The starting design was a 94-residue minibinder that laid its first two helices against the strands and loops of an LSM domain-containing protein from Bacillota.

Target sequence: MTERELFDCLGKNVKIIFKDGQILEGFCEGFDTENDNAPRKASIDIRQKNSSHCVVAFADEIEKIELTDN

Starting binder: SMMRIQLERAFAKFKRATELLEEVEDPGEYLGIKKAIDRVFSMVMSYMEDLGLLDPKFIKKKEKELKKLLKSDRESLLKFLKEMIEIMEKKINQ

Structure prediction before any mutation:
Amino acid sequence: MTERELFDCLGKNVKIIFKDGQILEGFCEGFDTENDNAPRKASIDIRQKNSSHCVVAFADEIEKIELTDN
Amino acid sequence: SMMRIQLERAFAKFKRATELLEEVEDPGEYLGIKKAIDRVFSMVMSYMEDLGLLDPKFIKKKEKELKKLLKSDRESLLKFLKEMIEIMEKKINQ
Repeated sequence: MTERELFDCLGKNVKIIFKDGQILEGFCEGFDTENDNAPRKASIDIRQKNSSHCVVAFADEIEKIELTDN
Repeated sequence: SMMRIQLERAFAKFKRATELLEEVEDPGEYLGIKKAIDRVFSMVMSYMEDLGLLDPKFIKKKEKELKKLLKSDRESLLKFLKEMIEIMEKKINQ
């Protein structure tokens, strides 16, 4: 996935399909550019419903992103 | 464990954001980096609590302290962040 495609998720509910087939669904609370991140890869932070945690997903781990209804 | 992997990702982000805060000169960028620090600190603390690496009372105290320091001078904020990095690193590497 591109950095721009990740940025477009910010503030939206999304379904993330990882390259390994895992699925993550939630609200995108955060976005970090390649330069502002470690490792130097763009990423998004996804909050699953009723979760106390955000999951960090890197651009190179993601196969597809779908916008979802709330 | 997946929680351990996510903790390490959040910790790496926290260290990077602290580095950027120390280097930044632009006031608008400084504010944006502080917002990132607040977000990522919460991520680290949440995983530290759920993995049993830090006591919940200690976490609440440090979150409260950070909220105050985000409104304070750069030097005081950086000192706190660097101290927390040392604590986090020690606990993660136990």

All structures and binding outcomes here were predicted by computation, and none was measured.

On the binder's first helix, Q6 and R9 hydrogen-bonded to the backbone of target V56, R9 and K13 formed salt bridges with target E61 and D32 respectively, and R16 reached the backbone of target N35. On the second helix, R39 paired with target D32 and D45, while M43, S46, Y47 and D50 lined the target loop from S52 to C54.

The first candidate, A36K, was expected to be a stronger binder than the start. The alanine, on the second helix, had made no steady contact, whereas the lysine reached target D32 and D36 and formed salt bridges with both. A long, positive side chain probably suited this acidic patch. The change was kept.

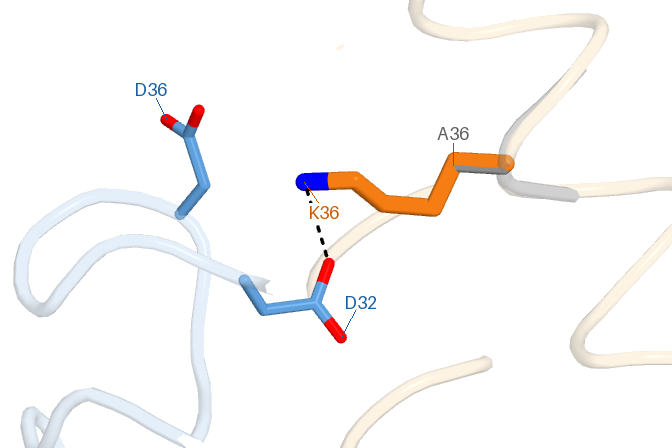
A36K beside target D32 and D36, with the old side chain gray, the new one orange and target residues blue. Only one of the repeated predictions is pictured each time, with dashes for its possible hydrogen bonds; the text counts only contacts that most of the models share.

Combining K13E and D50E gave a far weaker predicted binder than the best design so far, with no reliable placement on the target. Binder K13 had paired with target D32 and hydrogen-bonded to N37 and S43, while binder D50 had bonded to target S52 and H53. Putting a negative charge beside D32 was the likelier problem, although the changes were not separated.

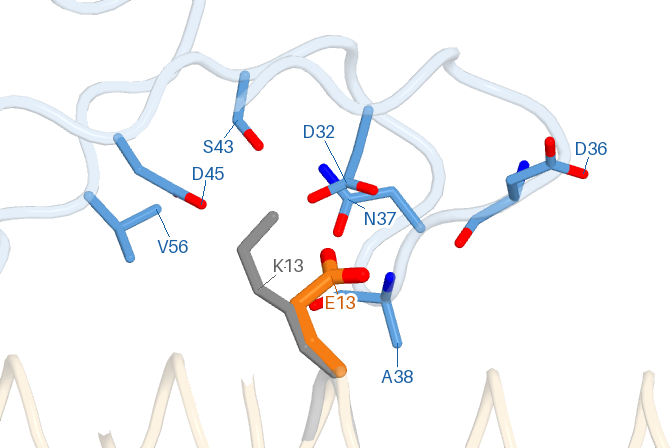
K13E laid onto the earlier pose, near target D32, N37, S43 and D45.

A12Y and L17 in place of alanine (A17L), both on the first helix, were expected to make a stronger binder. The tyrosine rested against target A38, as the alanine had, and the leucine gained contact with target D36, which binder L20 let go. Binder K13 added a salt bridge to target D45, losing its hydrogen bond to N37 and its contact with V56. The larger side chains may have filled the interface better, but neither could be credited alone. Both were carried forward.

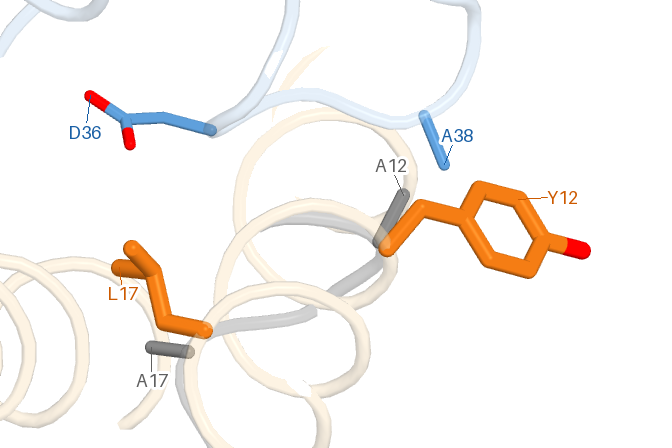
A12Y and A17L with target D36 and A38.

With Y47L, the prediction was for a weaker binder. Leucine still lay against target H53, but it had no hydroxyl to replace the tyrosine's hydrogen bond to the backbone of target C54. New contacts from binder M3 to target H53 and binder M43 to target V56 apparently did not make up for losing the ring and its bond.

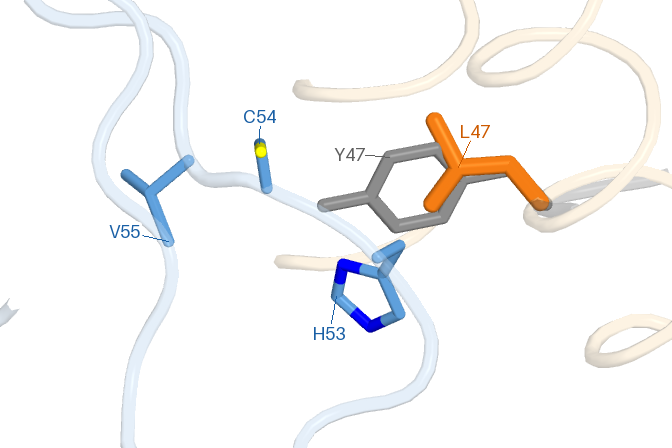
Y47L beside target H53, C54 and V55.

E49K left predicted binding about the same. Neither side chain at this second-helix position made steady contact with the target, which probably explained why even a charge reversal mattered little. The glutamate stayed.

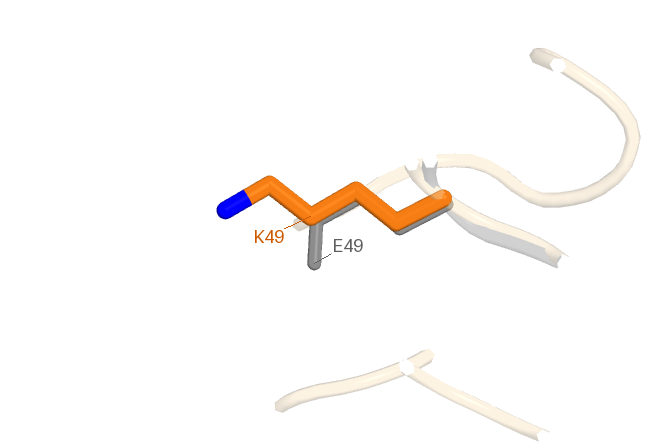
E49K, with no target residue close enough to be drawn.

The candidate carrying F14L and V40A was expected to be a stronger binder. Each change shrank a hydrophobic side chain, one on each helix, and neither position steadily touched the target before or after. Elsewhere, binder S46 gained a hydrogen bond to target H53, binder D50 lost its bond to target S52, and binder K13 lost contact with target N37 and S43. These contacts did not explain the gain, though the helices may have settled differently. Both changes were kept.

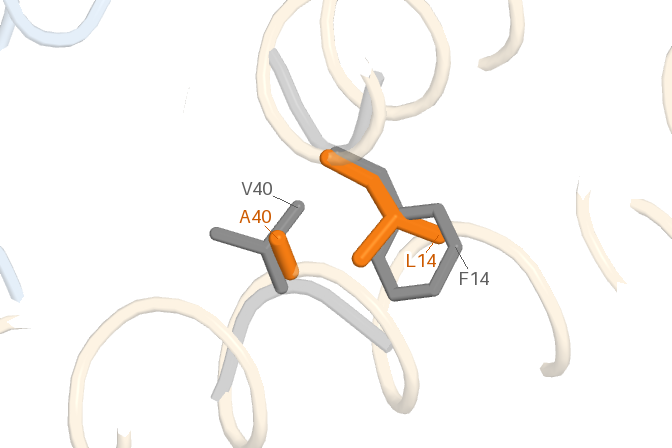
F14L and V40A, with no target residue near enough to show.

R9V with R16I produced a much weaker predicted binder, for which no dependable complex emerged. Binder R9 had linked target V56, F58 and E61, and binder R16 had hydrogen-bonded to target N35 while lying along D36, N37 and R40. Short, branched hydrocarbons offer neither arginine's reach nor its polar end, so either loss could have been damaging.

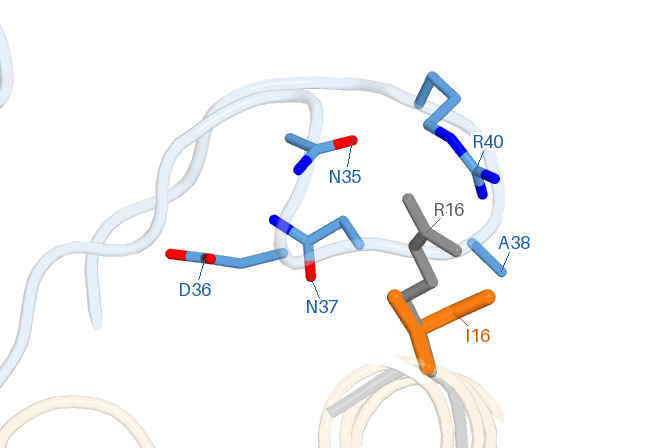
R16I laid onto the earlier pose, with target N35, D36, N37 and R40.

A weaker binder was expected from L17M and Y47H. Methionine preserved the contact with target D36, and histidine stayed against target H53 but lost the bond to the C54 backbone. Binder K36 gained a hydrogen bond to the backbone of target F31 and recovered a salt bridge to D32 that had lapsed. The resemblance to Y47L suggested that replacing the tyrosine was the cost, without clearing L17M.

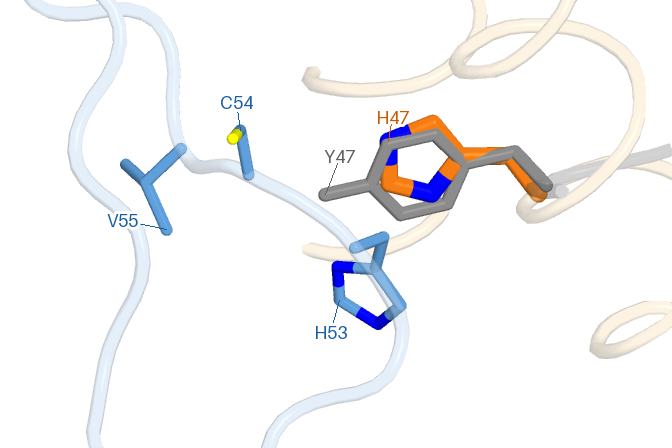
Y47H next to target H53, C54 and V55.

M3A and D50E together made no appreciable difference to expected binding and were not adopted. Binder M3 had only grazed target H53, and glutamate at position 50 touched and hydrogen-bonded to that histidine just as aspartate had. This tolerance strengthened the suspicion that K13E had caused the earlier collapse.

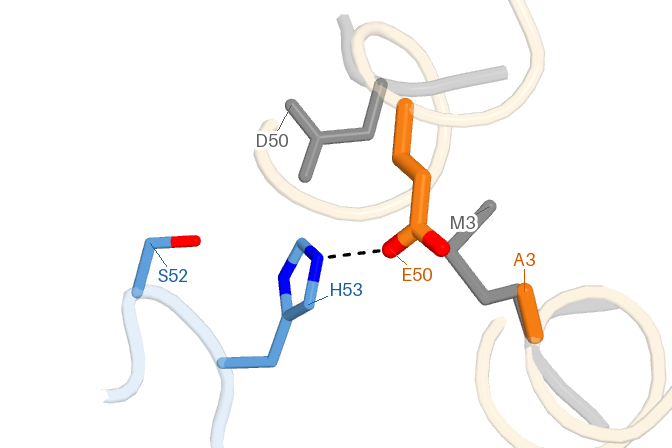
D50E and M3A with target S52 and H53.

The pair R16D and Y47H was predicted to bind far more weakly, and its position on the target became uncertain. It removed the side chains that had bonded to the backbones of target N35 and C54. Since the earlier Y47H candidate had still docked, a short acid near target D36 plausibly did the additional harm.

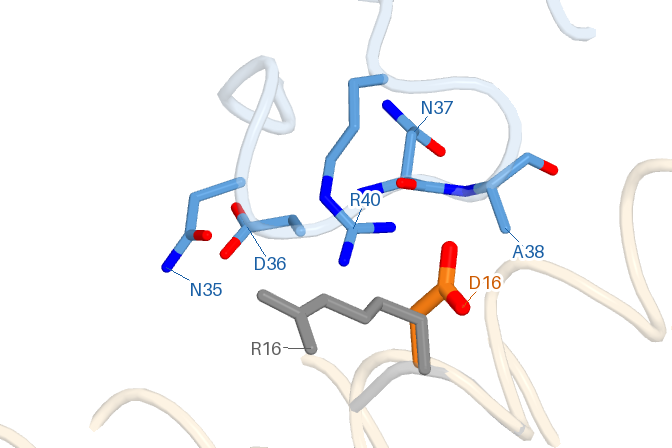
R16D overlaid on the earlier pose, near target N35, D36, N37 and R40.

For L20S with M43R, the expectation was a far weaker binder, without a trustworthy bound arrangement. Binder L20 had merely brushed target N35 and D36, whereas binder M43 had nestled against target D45 and C54. Arginine might seem a good partner for D45, but binder K13 and R39 already paired with it, so another bulky cation may have crowded the site. A contribution from L20S remained possible.

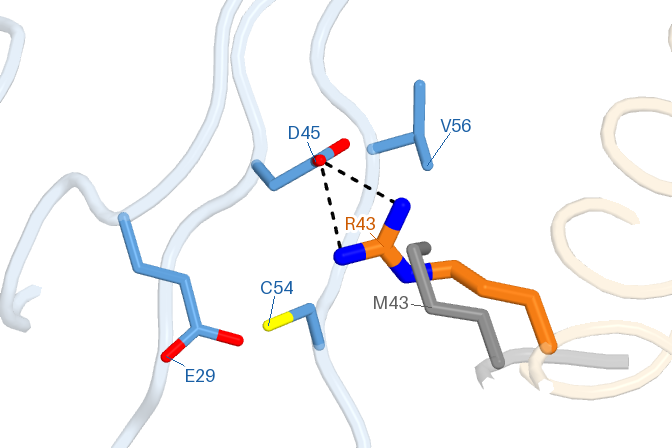
M43R among target E29, D45, C54 and V56.

K13R and Y47F were expected to bind about as well as the best design so far. Arginine retained the salt bridges to target D32 and D45 and added hydrogen bonds to N37 and S43. Phenylalanine kept a ring against target H53 but lost the bond to C54, and neighbouring contacts shifted. Gains may have offset losses, or phenylalanine may simply have mimicked tyrosine better than leucine or histidine did. Neither change was kept.

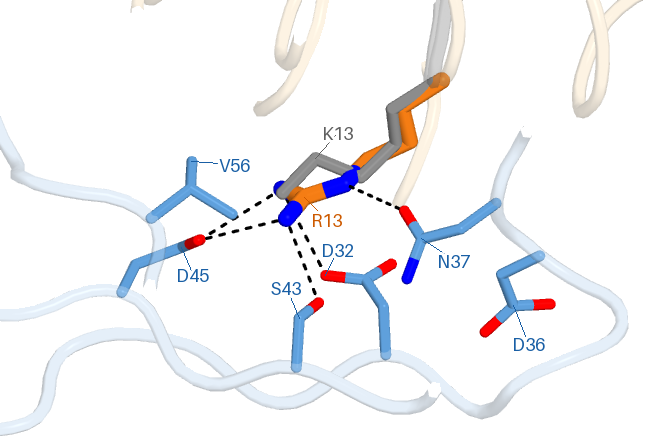
K13R with target D32, N37, S43 and D45.

Introducing R16L and K36R sharply weakened predicted binding and left no credible pose. Arginine at position 36 preserved the charge that had paired with target D36, but leucine at position 16 could not reproduce arginine's hydrogen bonds to target N35. R16L was therefore the more likely cause.

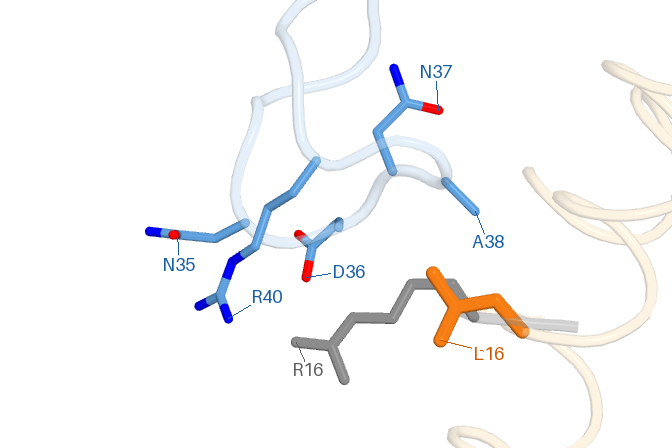
R16L beside target N35, D36, N37 and R40.

The candidate with R9E and S46R was expected to be a much weaker binder and could not be placed reliably. R9E put an acid where arginine had paired with target E61, inviting repulsion. S46R put a large side chain where a small serine had bonded to target S52 and H53. Either could have disrupted the fit.

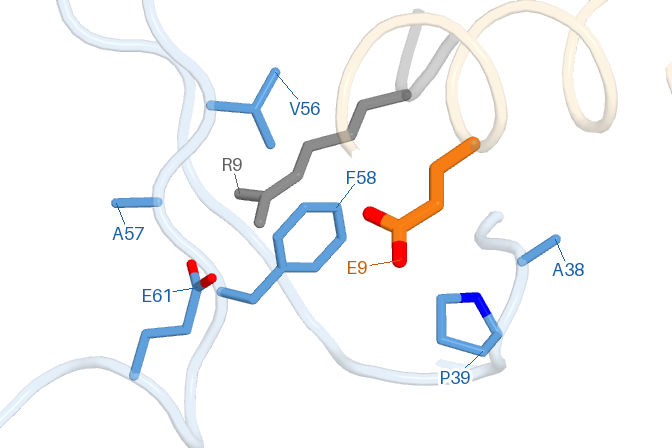
R9E near target V56, F58 and E61.

Q6M plus R16W gave a far weaker binder in the prediction, with no settled binding mode. Methionine lacked the amide of binder Q6, which had bonded to the backbone of target V56. Tryptophan offered bulk, but its rigid ring probably could not follow arginine's path to target N35.

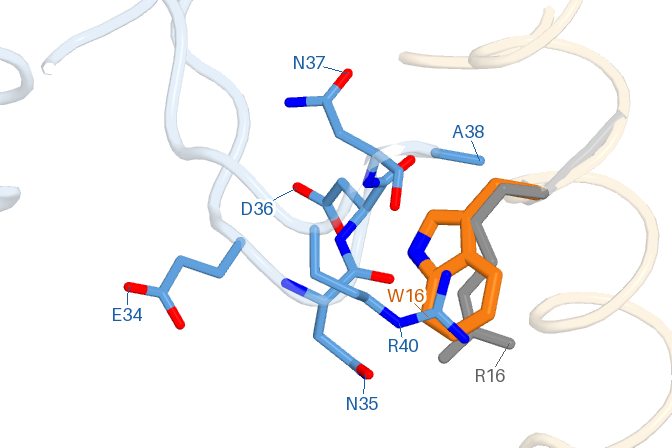
R16W superimposed on the earlier pose, with target N35, D36, N37 and R40.

Q6I and R39M were expected to yield a far weaker binder, and no convincing complex formed. Isoleucine had no polar group to offer the backbone of target V56, and methionine could not replace the salt bridge to target D45. Hydrophobic contact alone was apparently insufficient at one or both positions.

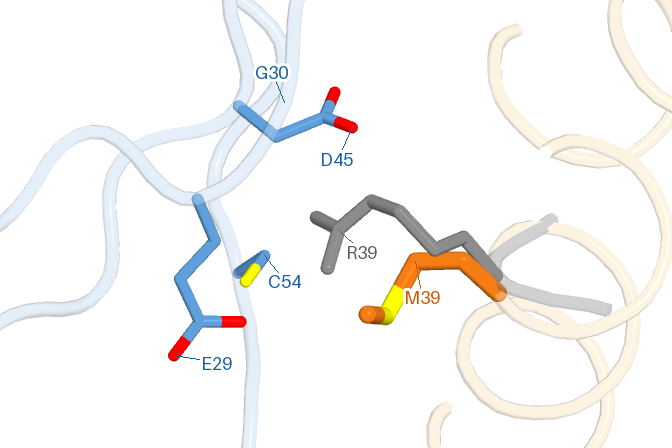
R39M laid onto the earlier pose, near target E29, G30, D45 and C54.

The best design overall carried A36K, A12Y, A17L, F14L and V40A. Its interface was modelled with confidence, and it was expected to be a far stronger binder than the start.

Final binder: SMMRIQLERAFYKLKRLTELLEEVEDPGEYLGIKKKIDRAFSMVMSYMEDLGLLDPKFIKKKEKELKKLLKSDRESLLKFLKEMIEIMEKKINQ

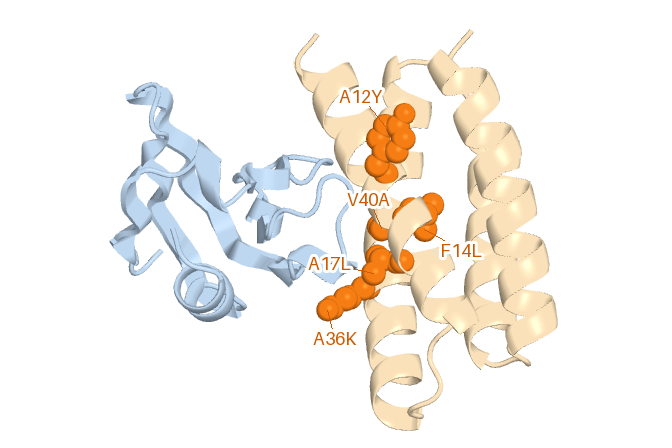
The whole final complex, with the target pale blue, the binder pale orange and side chains that differ from the start as orange spheres.

The predictions favored a binder that met the target's acids with positive side chains: R9 for target E61, lysine or possibly arginine at 13 for D32 and D45, K36 for D36, and R39 for D45. They also favored keeping hydrogen bonds to the target backbone through binder Q6, R9, R16, S46 and Y47. Around these sat binder Y12 against target A38, L17 against D36, M43 against D45 and C54, and an acid at 50 against H53, with smaller hydrophobic residues at binder positions 14 and 40. Of these preferences, only K36 and Y47 were tested by single changes.

The predictions disfavored candidates with acids at binder positions 9, 13 or 16, arginine at 43 or 46, leucine or histidine at 47, or hydrophobic replacements for Q6, R9, R16 or R39. Every candidate that replaced binder R16 fared far worse, even though that arginine sat close to the like charge of target R40.